# Side-chain substitutions in a minibinder against a bacterial N-acetyltransferase domain

The surface covered by this binder spanned helices, strands and loops of a bacterial N-acetyltransferase domain-containing protein. It was rich in arginine and lysine, with acidic and hydrophobic side chains scattered among them.

Target sequence: MEELITNRLILRQWQESDSADLYEYAKSNLVGPSAGWPPHKDENESKEKIKIFIRNSDTYAIVLKFENKVIGGIGLHRRKPDINLANLAQREIGYVLNPKYWGNSYVPEAVNCLVDYGFNKLNLDIIWCGHYDFNNNSKRVNEKCGFKYRFTRKERLKLLDNKEINILYYSILKSEYFS

The starting design was a 66-residue minibinder with two helices and no reliably predicted position on the target.

Starting sequence: NESEIDEIISEIIDQLEAELEILYEEYEELRRSGSGDPDQEEELRELAEYIDEVDREYQQYQRSFF

Predicted complex (target, then binder):
Amino acid sequence: MEELITNRLILRQWQESDSADLYEYAKSNLVGPSAGWPPHKDENESKEKIKIFIRNSDTYAIVLKFENKVIGGIGLHRRKPDINLANLAQREIGYVLNPKYWGNSYVPEAVNCLVDYGFNKLNLDIIWCGHYDFNNNSKRVNEKCGFKYRFTRKERLKLLDNKEINILYYSILKSEYFS
Amino acid sequence: NESEIDEIISEIIDQLEAELEILYEEYEELRRSGSGDPDQEEELRELAEYIDEVDREYQQYQRSFF
Repeated sequence: MEELITNRLILRQWQESDSADLYEYAKSNLVGPSAGWPPHKDENESKEKIKIFIRNSDTYAIVLKFENKVIGGIGLHRRKPDINLANLAQREIGYVLNPKYWGNSYVPEAVNCLVDYGFNKLNLDIIWCGHYDFNNNSKRVNEKCGFKYRFTRKERLKLLDNKEINILYYSILKSEYFS
Repeated sequence: NESEIDEIISEIIDQLEAELEILYEEYEELRRSGSGDPDQEEELRELAEYIDEVDREYQQYQRSFF
């Protein structure tokens, strides 16, 4: 994975030594459930998840330069939410951030970094970023980063007691990014 | 044990991802070859519904790690 650098952030591959920073936010009920997964029960669970992140190679640790601390995670995942566009090169952005660091526009900074990388270096045709209907923070991020609403899909969240939820899919097209 | 469960889930994610890539190729091939044929349009719709089901399962497992 290529390391990506912004004004305040480093997006890099996860390391097993990041487990304490991960657990700090992954234990919170404010983070995982808003992204479809339950809180981590201890740091050992966080350490095991990091091994999976490293194996999958599509997920970045968000490092705050000033503190040299992992404050969240952001991925550029292989997904094709719209089958009618299956012939196009596309990925989906997903992210979480430690609640202590909310309100500083770190997520838009990280998202814009991956959008630039995806269009300029990976030659993507579409970048998606969806959010659950109740997640107003993710809606604001999508609007701030220039994502446009495309469609809503109803889903059942197996990891959250089969709760029925709507996922609002937003995207940026290559033509919109370069216009 | 949670380590073994997470490893199994990661393997399921890989399998679903690989299956989706095959299904996307089949969908595009059918779409290009069957333009205007009502029987092929029905087959295309059924394939799209199956792909959508697999994609939903893939998304649920993928998000269990983030």

All structures and outcomes here were computed, and none was confirmed by experiment. Each candidate carried one substitution, chosen by a script, and was compared with its parent, the best design up to that point.

## E11→I

With E11→I, predicted binding came out about equal to the parent's. The substitution replaced an acid in the binder's first helix with a branched hydrophobic side chain. Neither version could be placed reliably on the target, so there were no contacts to interpret. The starting design remained the parent.

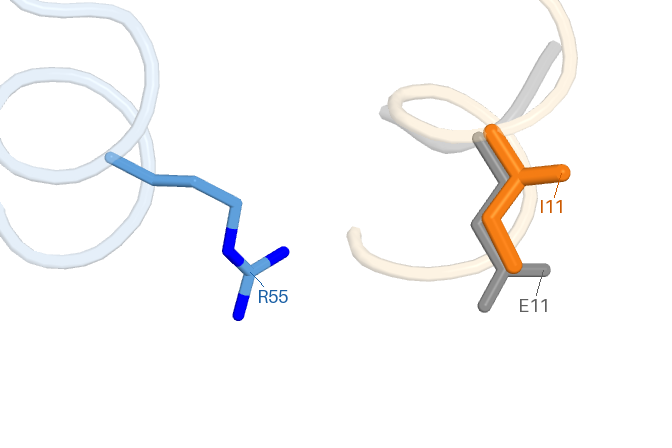
Binder E11→I near target R55, with the old side chain in gray, the new one in orange and the target residue in blue. Here and below, any dashes link polar atoms that lie close in one sampled model; the text counts only contacts that most of the models share.

## Q59→F

Q59→F was flagged for a predicted gain in affinity. The binder now took up a defined position, with this second-helix phenylalanine resting against target R79 and I167. An aromatic ring can cover both an isoleucine and the flat face or aliphatic stem of an arginine, so it probably supplied an anchor that glutamine could not. This candidate became the parent.

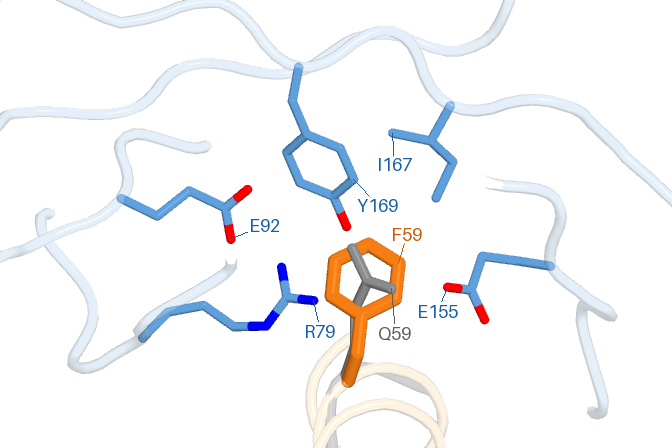
Binder Q59→F among target R79, E92, E155, I167 and Y169.

## R63→E

Swapping in R63→E was predicted to leave a weaker binder. The arginine, near the end of the second helix, had only grazed target A35, G36, W37 and Y132, yet reversing its charge left the complex without a dependable arrangement. Such light contacts did not explain the loss. R63 stayed.

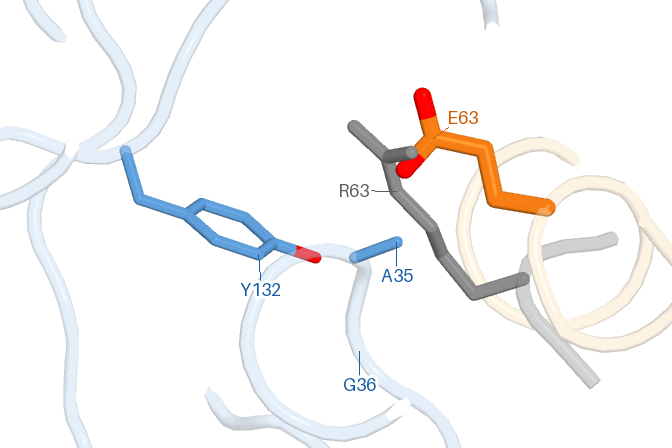
Binder R63→E beside target A35, G36 and Y132.

## D55→W

D55→W seemed to hurt modelled binding. In the parent, this second-helix aspartate formed salt bridges with target R79 and R153; with tryptophan, the binder's position became uncertain. A small acid suits a site between arginines, and the lost charge, the added bulk or both may have been responsible. The substitution was dropped.

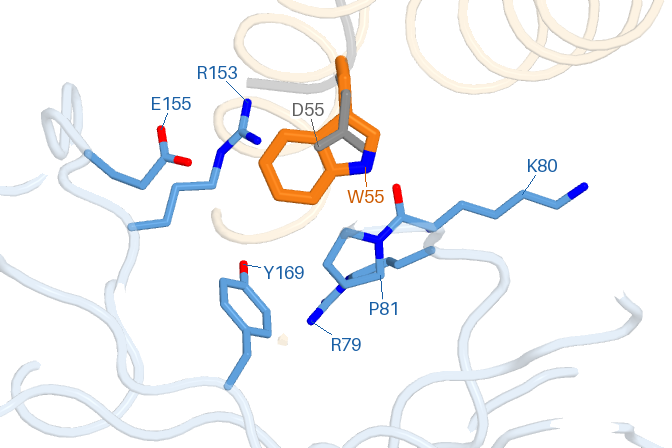
Binder D55→W with target R79, K80, R153, E155 and Y169.

## R31→E

With R31→E, computed binding came out weaker than the parent's. This first-helix arginine had made no persistent contact with the target, and the glutamate variant had no reliable placement, so the contacts offered no explanation. Adding an acid was not automatically useful, even against a largely basic surface. The parent was retained.

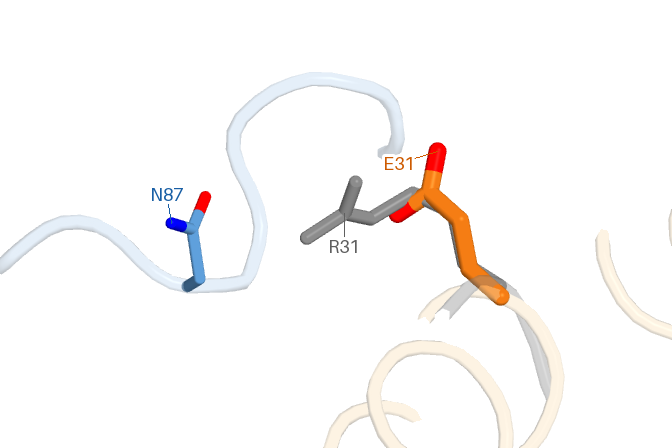
Binder R31→E near target N87, with the variant overlaid on the parent's pose.

## Y58→F

Y58→F registered as making little difference to predicted affinity. The second-helix tyrosine had lain against target R79 and hydrogen-bonded to the backbone of target R78. Phenylalanine, which lacks the hydroxyl, kept the packing and lost the bond, suggesting that the ring did most of the work. Y58 was kept.

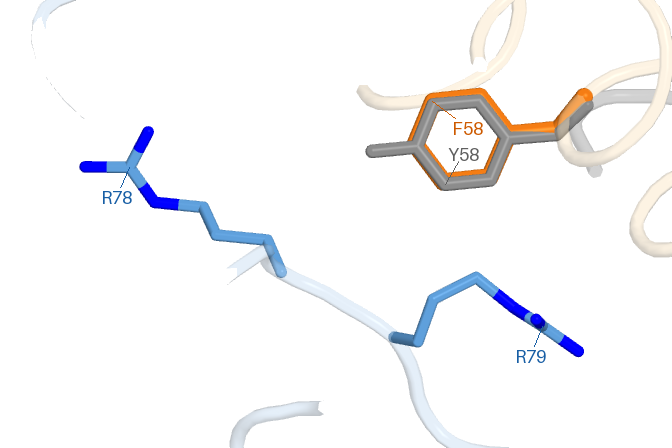
Binder Y58→F beside target R78 and R79.

## Y58→L

Introducing Y58→L was expected to weaken binding. Tyrosine had engaged target R78 and R79, whereas the leucine variant found no settled position. Since phenylalanine had been tolerated, hydrophobicity alone seemed insufficient: a flat ring probably fitted against the arginine better than a shorter, branched chain. The parent was unchanged.

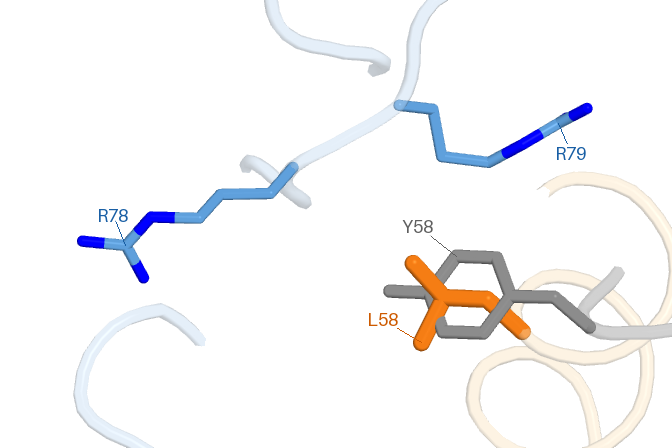
Binder Y58→L with target R78 and R79.

## R56→Q

R56→Q looked neutral for predicted binding. The second-helix arginine had formed a salt bridge with target E155 and a hydrogen bond to the target K154 backbone, but it also pressed against the like-charged target R153. Glutamine retained only packing against E155.

Elsewhere, binder S10 met target R55 and binder F65 met target F53, while binder D6 approached the like-charged target E48 and binder Y58 lost its packing on target R79. These gains and losses may have cancelled. The substitution was not carried forward.

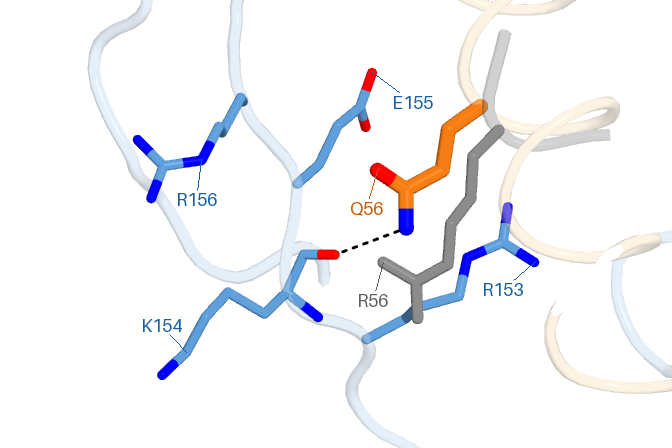
Binder R56→Q alongside target R153, K154, E155 and R156.

## Q62→T

With Q62→T, predicted binding fell below the parent's. The glutamine had leaned on target H77, and the threonine variant could not be positioned with confidence. Threonine has less reach, and its branching close to the backbone is unfavorable in a helix; either could have mattered in the binder's second helix. Q62 stayed.

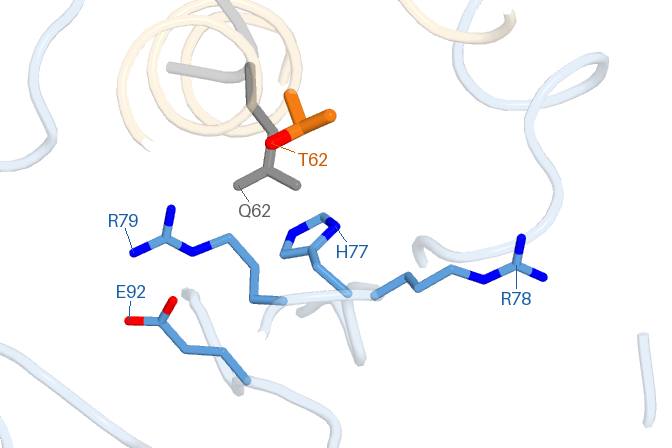
Binder Q62→T near target H77, R78, R79 and E92.

## S64→H

S64→H was flagged for a computed gain in affinity. At the end of the second helix, both side chains touched target L159, although histidine offers a broader surface to a leucine. Binder F59 also gained packing against target E155 and L157, and binder Q60 against target R156.

In exchange, Q60 lost its contact with target L157 and its hydrogen bond to the target K158 backbone, and binder R56 stopped packing against target E155. The benefit may have come from the ring itself or from this local resettling. This candidate became the parent.

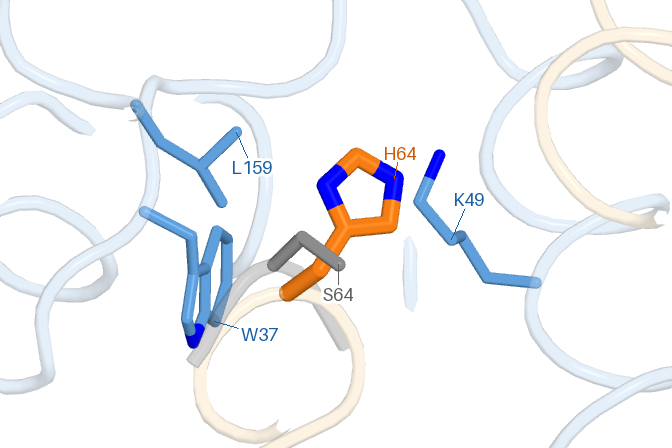
Binder S64→H with target W37, K49 and L159.

## Q60→N

Swapping in Q60→N was predicted to give a stronger binder. The second-helix glutamine had rested against target R156 and K158. Asparagine, one methylene shorter, kept the K158 packing and formed hydrogen bonds to target E155 and to the backbone at R156 and K158. The shorter side chain probably held its amide at a better distance from these partners.

Binder R63 meanwhile settled against target G36, losing both a salt bridge with target E92 and a close approach to the like-charged target R79. N60 was carried forward.

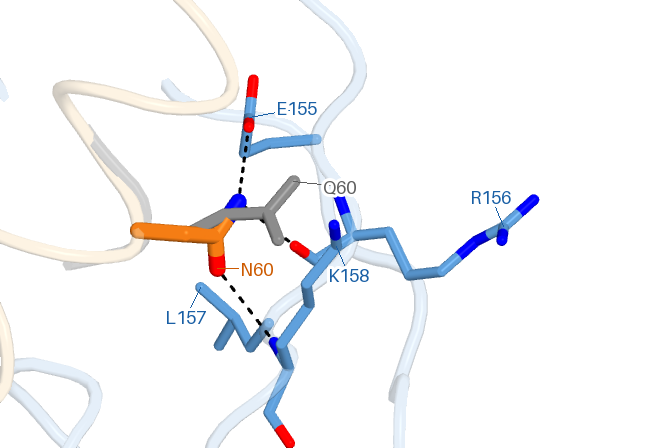
Binder Q60→N alongside target E155, R156, L157 and K158.

## R63→I

R63→I appeared to hurt modelled binding severely. Isoleucine touched target G36 just as arginine had, but its neighbors changed. Binder F59 lost target L157, binder N60 lost its hydrogen bond to target E155, and binder Q62 lost one to the target R78 backbone. Only binder R56 gained packing, against E155. The cost therefore seemed to be spread along the second helix, and the substitution was dropped.

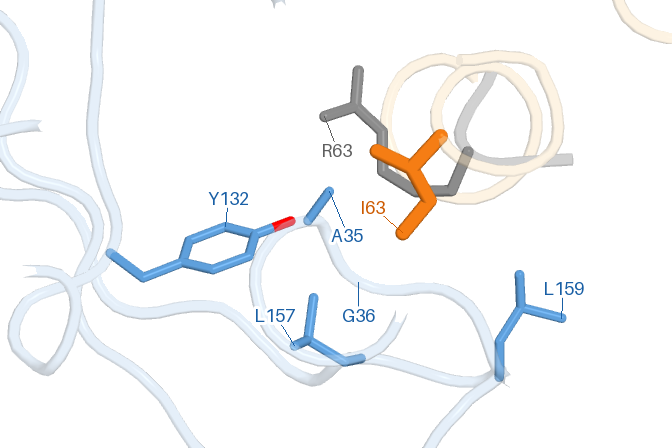
Binder R63→I among target A35, G36, Y132, L157 and L159.

## S10→A

With S10→A, predicted binding came out stronger than the parent's. The first-helix serine had only brushed target R55 and N56, whereas alanine nestled against target I52 and R55. Farther along the helix, binder Y24 gained a hydrogen bond to the target K80 backbone. A methyl group suits an isoleucine and an arginine's stem, and alanine also favors helix formation; both may have helped. This candidate became the parent.

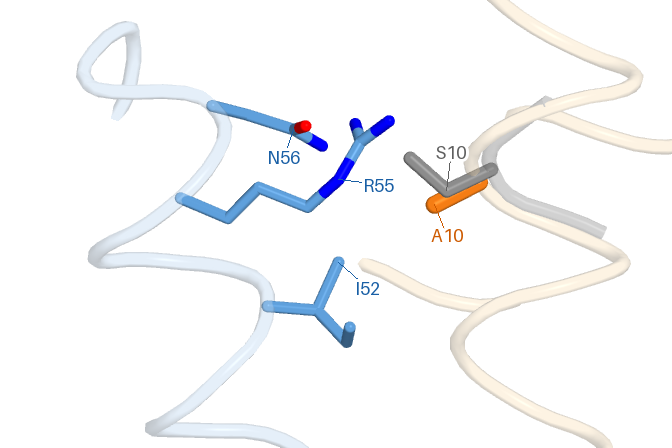
Binder S10→A beside target I52, R55 and N56.

## Y58→W

Y58→W was flagged for a large loss of predicted affinity. The parent's tyrosine still bonded to the target R78 backbone and lay against target R79, but with tryptophan no trustworthy complex emerged. Given the results for phenylalanine and leucine, the site seemed to suit a single aromatic ring, with the fused rings of tryptophan probably too bulky. Y58 stayed.

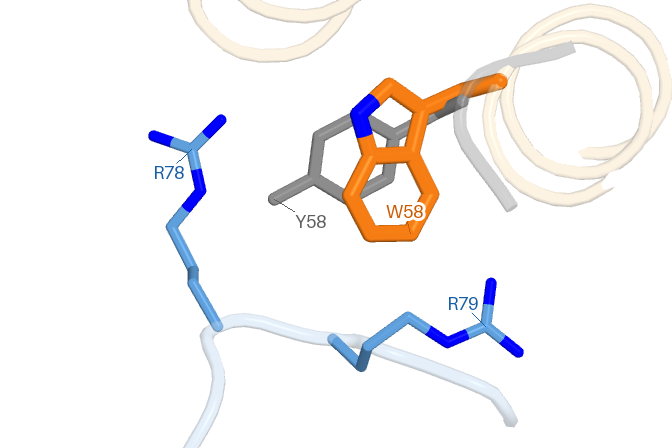
Binder Y58→W next to target R78 and R79.

## F59→S

Introducing F59→S was expected to leave a weaker binder. The ring had fitted among target R79, E155, L157 and I167, while serine only skimmed R79 and E155. Binder Y24 also lost its bond to the target K80 backbone, and binder R56 its salt bridge with E155.

Binder R63 picked up a hydrogen bond to target Y132, a salt bridge with E155 and packing against L157, but these apparently could not replace the ring's nonpolar surface. F59 was kept.

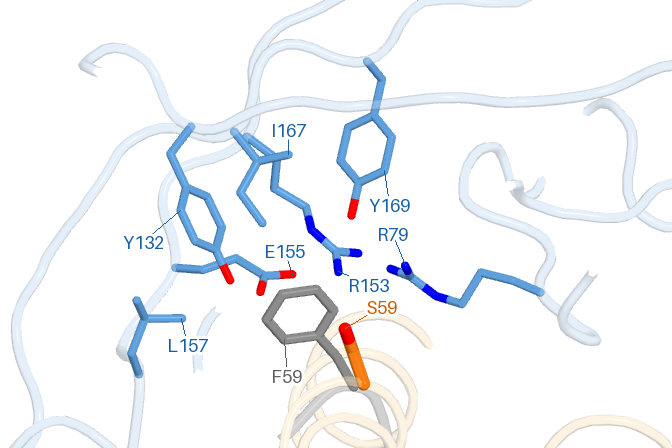
Binder F59→S among target R79, Y132, E155, L157 and I167.

## R63→Y

R63→Y looked very damaging to computed binding. Arginine had rested on target G36, and the tyrosine variant had no dependable position. Glutamate, isoleucine and tyrosine had all fared worse here, suggesting a preference for a long, flexible, positive side chain, although the modest contact with G36 did not reveal why. The parent was retained.

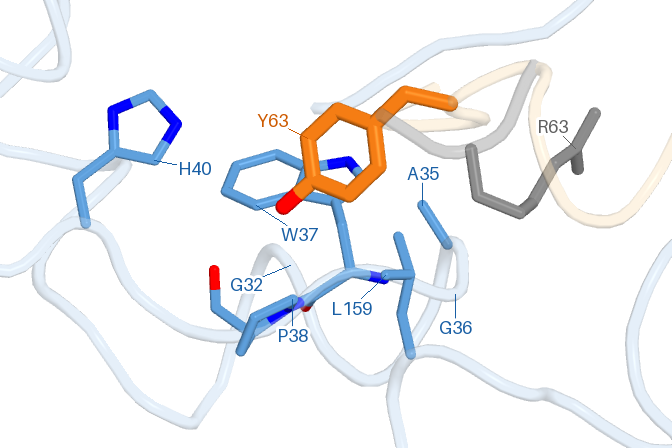
Binder R63→Y near target A35, G36, W37, P38 and L159, with the variant overlaid on the parent's pose.

## N60→D

With N60→D, predicted binding came out weaker than the parent's. Aspartate still touched target K158 but lost the hydrogen bonds to target E155 and the target R156 and K158 backbone. Binder Y24 also lost its bond to the target K80 backbone. Aspartate resembles asparagine in shape but lacks its donor group, and its charge was probably unwelcome beside E155. N60 stayed.

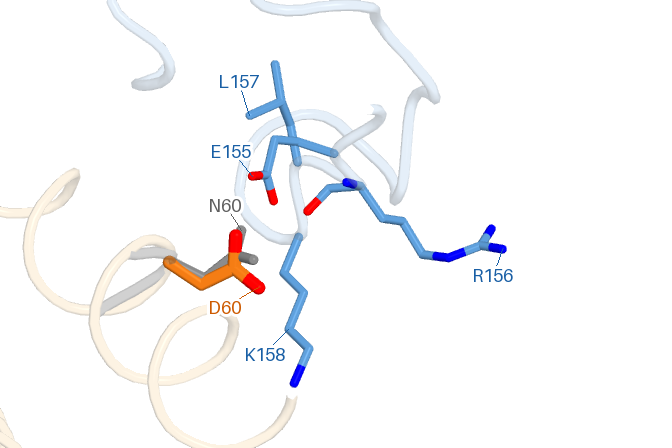
Binder N60→D alongside target E155, R156, L157 and K158.

## S10→A, Q59→F, Q60→N and S64→H together

The best design was the candidate produced by S10→A, which already carried Q59→F, S64→H and Q60→N. Its predicted binding was far better than the starting design's, and its interface was modelled with confidence.

Final sequence: NESEIDEIIAEIIDQLEAELEILYEEYEELRRSGSGDPDQEEELRELAEYIDEVDREYFNYQRHFF

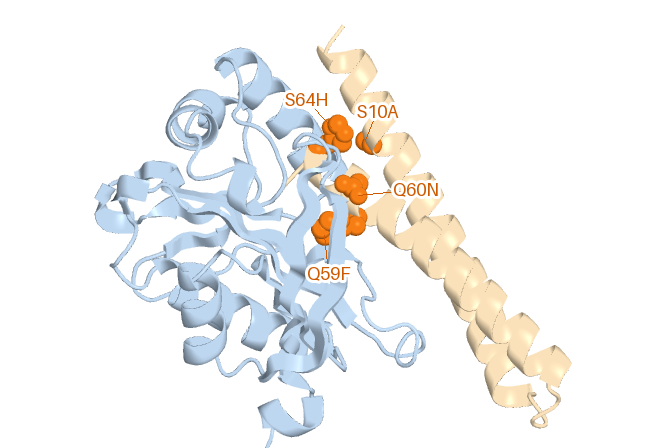
The whole final complex, with the target in pale blue, the binder in pale orange and the side chains from S10→A, Q59→F, Q60→N and S64→H as orange spheres.

## What the predictions favored for this target

On the binder's second helix, the predictions favored aromatic rings around target R79: phenylalanine at 59, which also reached target E155, L157 and I167, and tyrosine or phenylalanine at 58. Nearby, they preferred aspartate at 55 between target R79 and R153, asparagine at 60 for hydrogen bonds to target E155 and the neighboring backbone, and histidine at 64 against target L159. Glutamine at 62 and arginine at 63 outperformed the replacements tried, while position 56 accepted either arginine or glutamine.

On the first helix, they favored a small nonpolar alanine at 10, facing target I52 and R55. Binder E2, D6, E7, D14, E17 and E21 formed salt bridges along target K41, K49, R55, R78 and K80. At the chain's end, binder F65 lay against target K49, I52 and F53, and binder F66 against target H77 and G94. These acids and terminal rings were never varied, so their individual contributions remained unknown.

The changes to avoid, according to the predictions, were tryptophan at binder positions 55 or 58, loss of the ring at 58 or 59, an acid at 31 or 60, threonine at 62, and glutamate or especially isoleucine or tyrosine at 63.